# Side-chain replacements in a minibinder for prophage pi2 protein 40

A leucine on a helix near the C-terminus marked the centre of the binding site on prophage pi2 protein 40, from Bacillales. Around it lay other nonpolar side chains, an aspartate and a lysine-rich tail. The binder was a helical protein of 64 residues.

Target sequence: MIKTITIDGKDVVFKSTAATPIRYKMQFGSEFFTDVLKLNKVITTISSVEDKNNLDLDVLTQIDFDMFYNIIWVFAKNADKSISDPITWLDSFDEFPIFDILNELMDLLLHTLGNSKKK

Starting binder: MSLFEIYQLSFQAVFKKYFPDNDNEEDAEEDLEQLSDEELDQFFKDLAEKYEKIKEEDEELKNN

Co-folded model of the target and the binder:
Amino acid sequence: MIKTITIDGKDVVFKSTAATPIRYKMQFGSEFFTDVLKLNKVITTISSVEDKNNLDLDVLTQIDFDMFYNIIWVFAKNADKSISDPITWLDSFDEFPIFDILNELMDLLLHTLGNSKKK
Amino acid sequence: MSLFEIYQLSFQAVFKKYFPDNDNEEDAEEDLEQLSDEELDQFFKDLAEKYEKIKEEDEELKNN
């Protein structure tokens, strides 16, 4: 499953592959599916706010943004092996609307979870 | 609905199926960690299926 999202005026391709959990673990040292379970708490928090551009400090302190960046990167790396390490890649963007990007990637994420057979 | 909202509804529905007596969704990840690998795999498959079902229903409502 492949998705293209325009970020900071650039078209970025994202892809779900069988390598997703392994690439994530090799890069971040964390289990992909465990980190996705933690995502539920963050999505519930975000969905309770009517204006995502007007999040207050108390809401922001509950969010683990590192996990979101890691999930987004692994899908981008799946699609383009020339993508650099996560920090260097993020430095290439002036604007990175993390919540809009993640919302666009929900189909990819659920596709990955639905194919979570042992490999 | 946004895809976030569809995901949230799907998660709540499937979580209630697996933990019907647990009203504390804030600790959902702790409860899910207690599942066997096979049960967790099935949970994610059920979640993906429910997500697509709710998404289809939402699209049908928009078209009507």

All structures and binding outcomes described here were computed, not measured. Each trial modified the parent sequence, meaning the best design up to that point.

## Trial 1: Y51V

The binder with Y51V was a weaker predicted hit than the parent sequence. Tyr51, in binder helix 3, had rested against target Met106, Asp107 and Leu110 and hydrogen-bonded to Asp107. The variant could not be placed reliably, but valine presumably lacked the reach, as well as the hydroxyl, to keep those contacts.

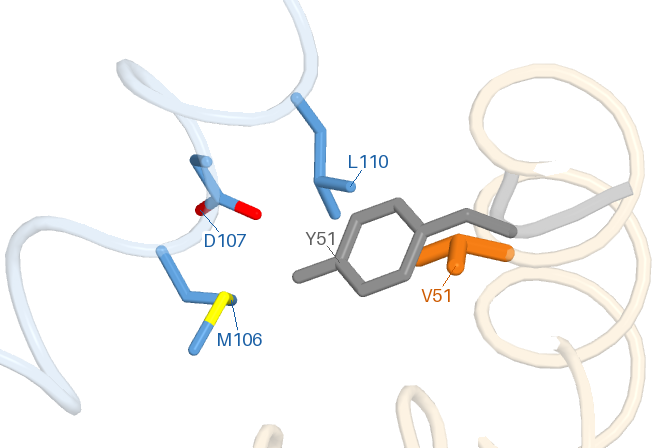
Y51V beside target Met106, Asp107 and Leu110, with the old side chain gray, the new one orange and target residues blue. Throughout, dashed lines are the polar contacts of just the one model drawn; the discussion ignores those that don't recur across predictions.

## Trial 2: Y7F

Following Y7F, predicted binding was essentially unaltered. Without its hydroxyl, this helix 1 ring still met target Asn40, Met106 and Leu110, though no longer Ile43. Binder Phe11 gained contact with target Leu37, while binder Gln8 lost its hydrogen bond to target Ser47. The hydroxyl appeared dispensable, but the parent sequence was retained.

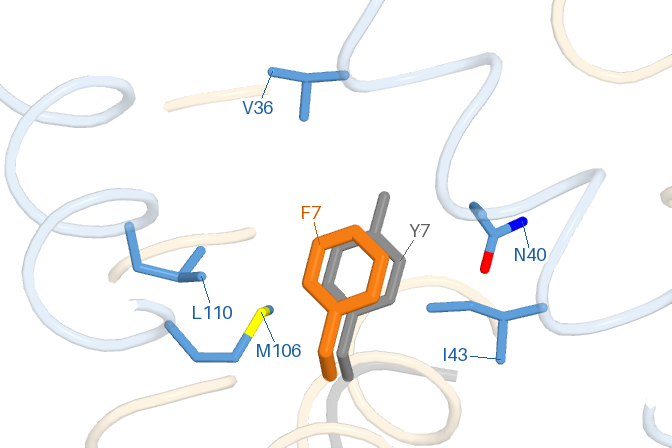
Y7F among target Asn40, Ile43, Met106 and Leu110.

## Trial 3: D41Y

As far as modelled binding went, D41Y was neutral and was not kept. Asp41, in binder helix 3, had hydrogen-bonded to target Ser116. Tyrosine lay along target Ser116, Lys117 and Lys118 and bonded to their backbone. The added contact may have been worth little because terminal tails tend to be mobile.

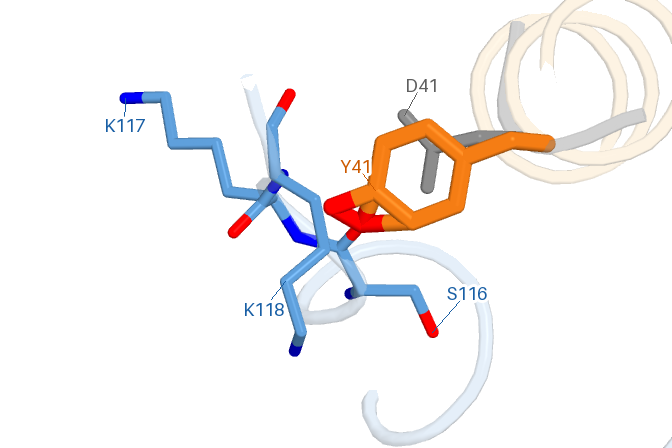
D41Y beside target Ser116, Lys117 and Lys118.

## Trial 4: D41T

With D41T, computed binding came out about equal to that of the parent sequence. Threonine exchanged the hydrogen bond to target Ser116 for contact with target Lys117. Neither that bond nor the negative charge seemed essential, although binder Asp41 stayed.

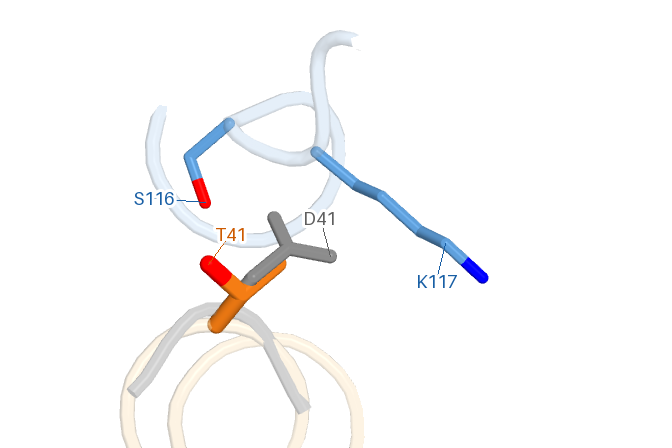
D41T beside target Ser116 and Lys117.

## Trial 5: Y7F/K50E/E56K

Judged against the parent sequence, the Y7F/K50E/E56K variant's predicted hold was neither firmer nor looser. Binder Phe7 preserved the tyrosine's contacts with target Asn40, Ile43, Met106 and Leu110. The charge reversals in helix 3 fell at positions with no lasting target contact before or after, which probably explained their tolerance. None was carried forward.

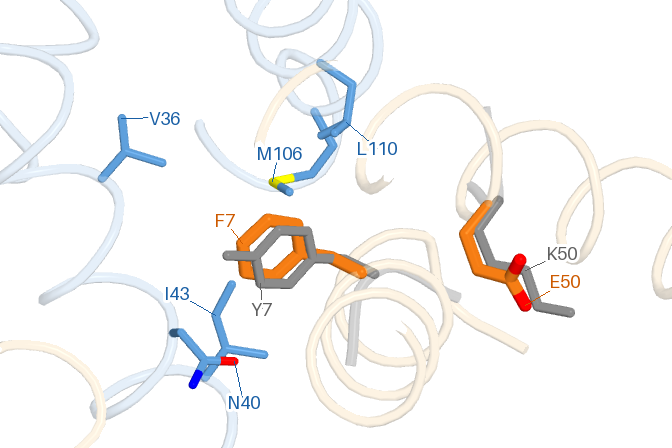
Y7F and K50E, with target Asn40, Ile43, Met106 and Leu110.

## Trial 6: F4D/Y7F/F11N

The binder with F4D/Y7F/F11N was a far weaker predicted hit than the parent sequence, with no dependable bound arrangement. In helix 1, Phe4 had nestled among target Ile43, Phe99, Leu102, Asn103 and Met106, and Phe11 had touched target Asn40. Since Y7F alone was neutral, the polar replacements were the likely cause. Burying aspartate among nonpolar groups is costly, but its effect was not separated from that of F11N.

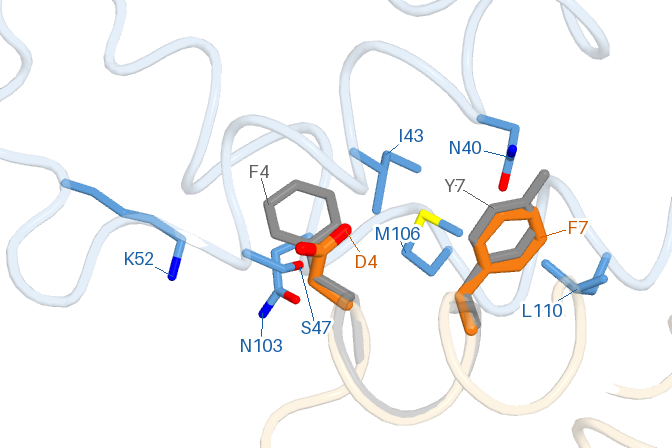
Y7F and F4D superimposed on the earlier design's pose, with target Asn40, Ile43, Asn103 and Met106.

## Trial 7: L3K/F4I/Y7F

Following L3K/F4I/Y7F, predicted binding was enhanced, and the variant became the parent sequence. Binder Lys3 kept the leucine's contacts with target Asn103 and Met106 and added a salt bridge to Asp107, despite lying near the target's own Lys3. The smaller Ile4 retained target Ile43 and Asn103 but gave up Phe99, Leu102 and Met106. Backbone hydrogen bonds from both positions to Asn103 persisted, and Phe7 kept the tyrosine's partners. The salt bridge was a plausible contributor, although neither L3K nor F4I was tested alone.

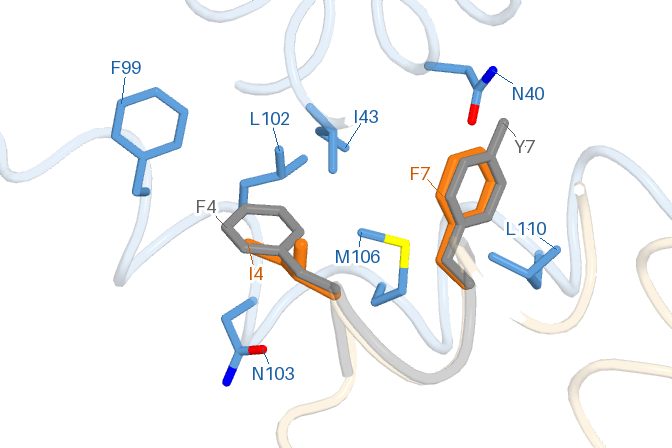
F4I and Y7F among target Ile43, Phe99, Asn103, Met106 and Leu110.

## Trial 8: I4R/F7N/D41E

For modelled binding, I4R/F7N/D41E was severely detrimental, and the variant's position on the target was uncertain. Binder Ile4 and Phe7 had both covered target Ile43, with the ring extending to Met106 and Leu110, whereas binder Asp41 had only grazed target Ser116. Putting charged and polar groups against the nonpolar patch probably mattered more than lengthening the acid.

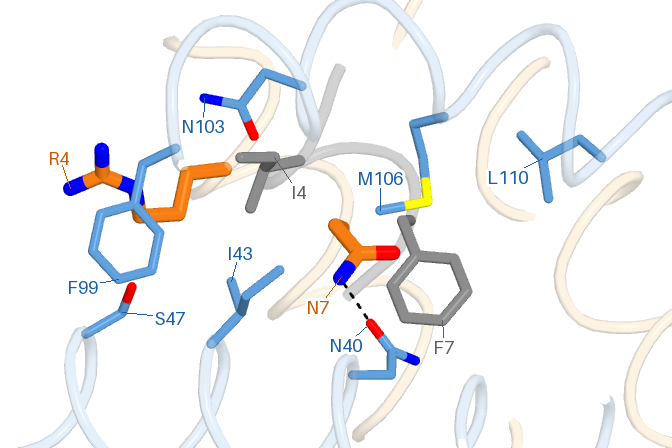
I4R and F7N with target Asn40, Ile43, Met106 and Leu110.

## Trial 9: L47W

With L47W, computed binding came out stronger than for the parent sequence. Leu47, in binder helix 3, had reached only target Leu110, whereas tryptophan spanned Val36, Leu110 and Leu113. Binder Ile4 and Phe7 also gained target Met106 and Leu109, respectively, although binder Phe11 lost target Leu37. The broad indole apparently filled spare room between target helices, and it was carried forward.

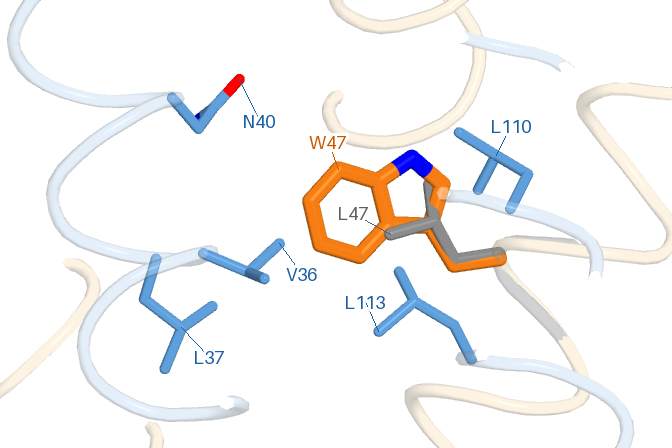
L47W among target Val36, Leu110 and Leu113.

## Trial 10: K3L/D41F/Y51W

Compared with the parent sequence, the K3L/D41F/Y51W variant's predicted hold was much looser, and no trustworthy complex emerged. The replacements removed both the charge of binder Lys3 and the hydroxyl of binder Tyr51, each of which had engaged target Asp107. Binder Asp41 had bonded to the backbone of target Lys118. Because position 41 had tolerated a ring before, the losses around Asp107, or the tryptophan's bulk, seemed the likelier causes.

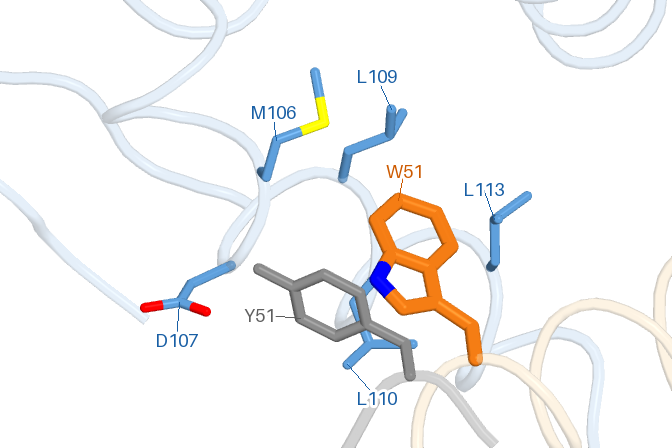
Y51W beside target Met106, Asp107 and Leu110.

## Trial 11: E38D

The binder with E38D was predicted to be a hit comparable to the parent sequence, which was retained. Neither acid made sustained contact with the target from this helix 3 position, so shortening the side chain presumably left the interface undisturbed.

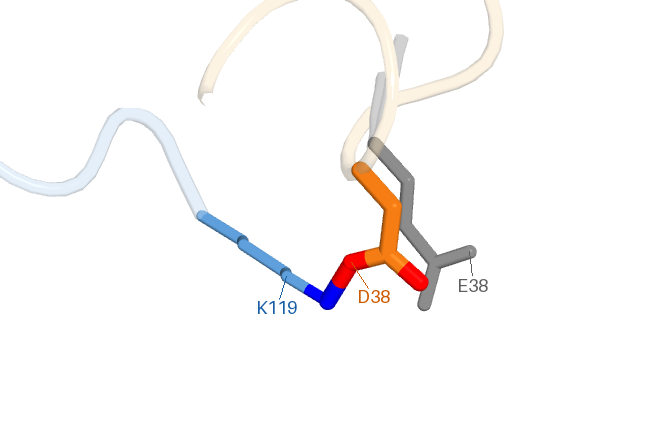
E38D with target Lys119.

## Trial 12: F7I

Following F7I, predicted binding was sharply reduced. Binder Phe7 had bridged Val36, Leu39, Asn40 and Ile43 on one target helix and Met106, Leu109 and Leu110 on another. Isoleucine kept only Met106 and Leu110, and binder Ile4 also lost Met106. New contacts from binder Gln8 and Trp47 evidently did not compensate. Hydrophobicity alone seemed insufficient here without the reach of a ring.

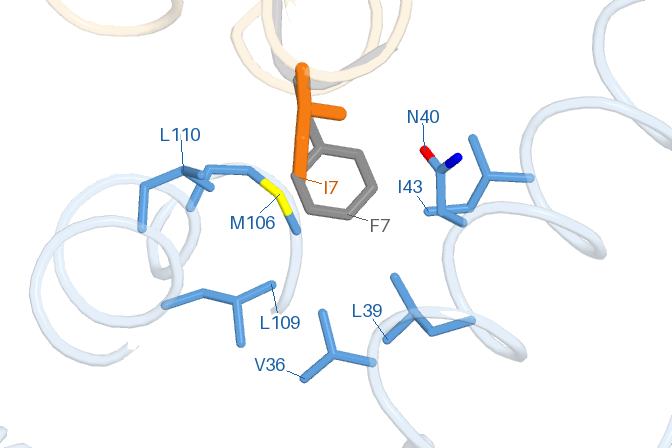
F7I among target Val36, Leu39, Asn40, Ile43, Met106, Leu109 and Leu110.

## Trial 13: Q8T/L40Y/K45I

As far as modelled binding went, Q8T/L40Y/K45I was beneficial, and all three replacements were kept. In helix 1, Thr8 stayed against target Ile43 but lost the glutamine's hydrogen bond to Ser47. In helix 3, Tyr40 brushed target Phe33, Thr34 and Leu37, where leucine had made no stable contact. Binder Ile45 leaned on target Lys117 and Lys118, whereas lysine had skimmed Leu113 and Gly114. Binder Glu26 also gained a backbone hydrogen bond with target Lys41. Removing a positive charge near the basic tail may have helped, but no single replacement could be credited.

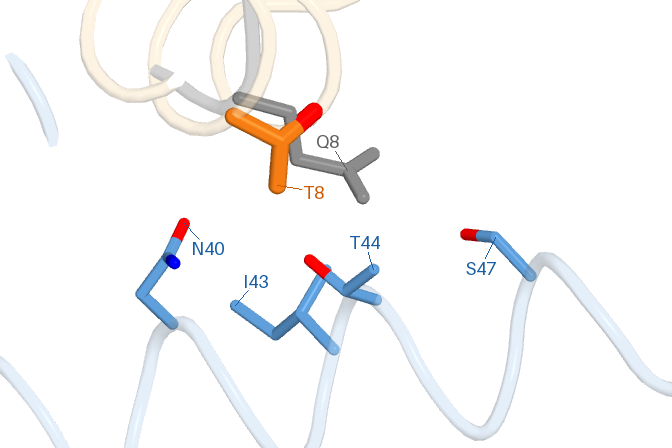
Q8T beside target Ile43, Thr44 and Ser47.

## Trial 14: L32V

With L32V, computed binding came out stronger than for the parent sequence, and valine was adopted. Both side chains touched target Leu37 from binder helix 2. The neighbouring Glu33, however, now lay against target Thr34 and Leu37 and hydrogen-bonded to Thr34, while helix 3 lost contacts with target Lys117, including a salt bridge. The shorter side chain may have let helix 2 settle closer.

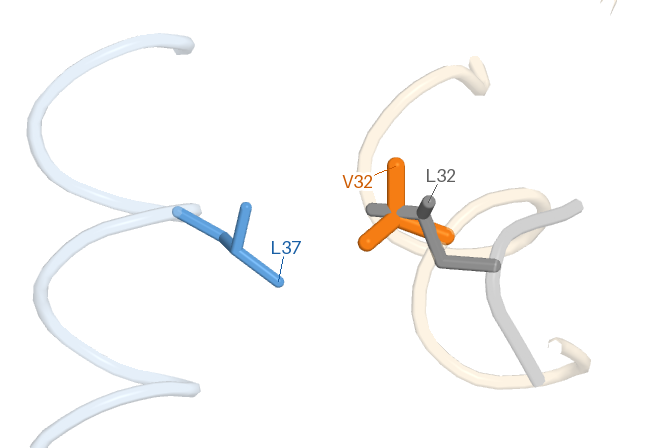
L32V beside target Leu37.

## Trial 15: Y51K

Judged against the parent sequence, the Y51K variant's predicted hold was far looser. Lysine might in principle have paired with target Asp107, but no reliable placement was found. As with valine, the result suggested a need for the tyrosine's combination of a ring against target Met106 and Leu110 and a hydroxyl for Asp107.

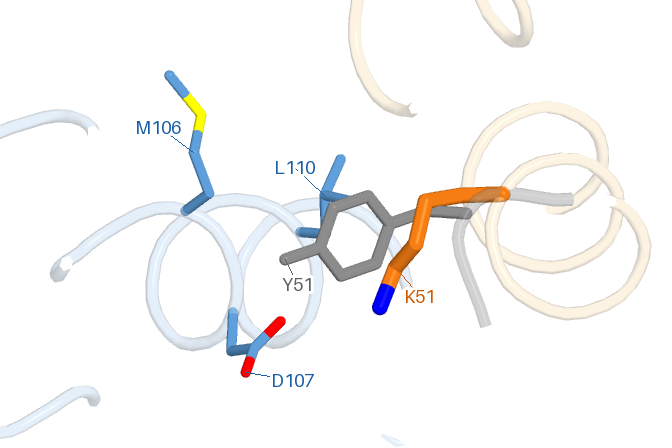
Y51K beside target Met106, Asp107 and Leu110.

## Trial 16: D41P

The binder with D41P was a comparable predicted hit to the parent sequence and was not adopted. Binder Asp41 had bonded to the backbone of target Lys118 and Lys119, whereas proline only skirted Ser116 and Lys117. Binder Asp37 and Tyr40 lost their tail contacts too, while Ile45 regained target Lys117. Again, the exact grip on the tail seemed unimportant.

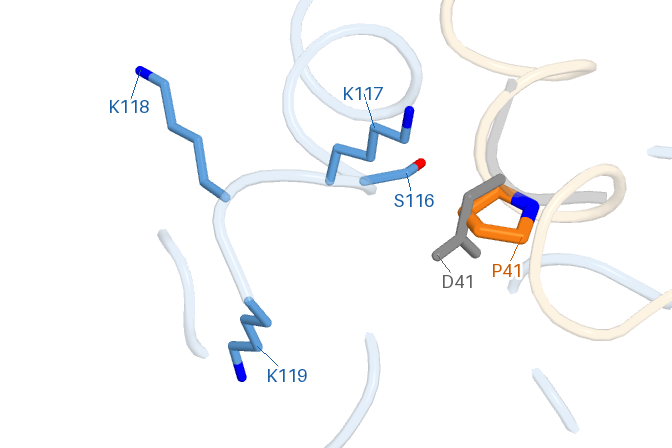
D41P beside target Ser116, Lys117, Lys118 and Lys119.

## Trial 17: F44E

Following F44E, predicted binding was greatly reduced. Phe44, in binder helix 3, had contacted target Phe33, Leu37, Leu113 and Lys118. Glutamate kept only Phe33 and Leu113, and binder Glu33 lost its packing against target Thr34 and Leu37. The carboxylate probably paid a penalty for shedding water against this nonpolar surface.

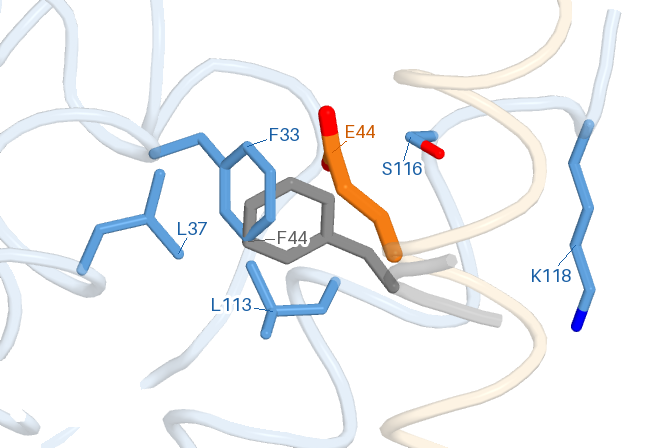
F44E among target Phe33, Leu37, Leu113 and Lys118.

## The final design and what the target wants

The best design came from trial 14 and carried L3K/F4I/Y7F/Q8T/L32V/L40Y/K45I/L47W. It was predicted to bind far better than the starting binder, through a confidently modelled interface.

Final binder: MSKIEIFTLSFQAVFKKYFPDNDNEEDAEEDVEQLSDEEYDQFFIDWAEKYEKIKEEDEELKNN

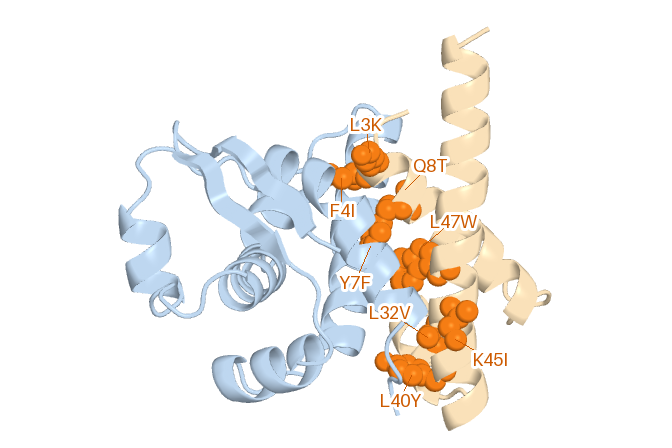
The final complex, with the target pale blue, the binder pale orange and side chains that differ from the start as orange spheres.

The predictions favored an aromatic core on the binder: Phe or Tyr at position 7 to bridge the target helices, Phe44 against target Phe33, Leu37 and Leu113, and Trp47 across target Val36, Leu110 and Leu113. They also favored binder Tyr51 bonded to target Asp107, an acid that formed salt bridges with binder Lys3 and Lys55 in the final model. Around this core, they preferred valine to leucine at position 32 and, on evidence from combined replacements, a nonpolar residue at position 4.

Binder positions 38, 41, 50 and 56 tolerated change without predicted gain. The replacements to avoid, by these predictions, were those that removed the rings at positions 7, 44 and 51 or placed charged or strongly polar groups against the target's nonpolar surface.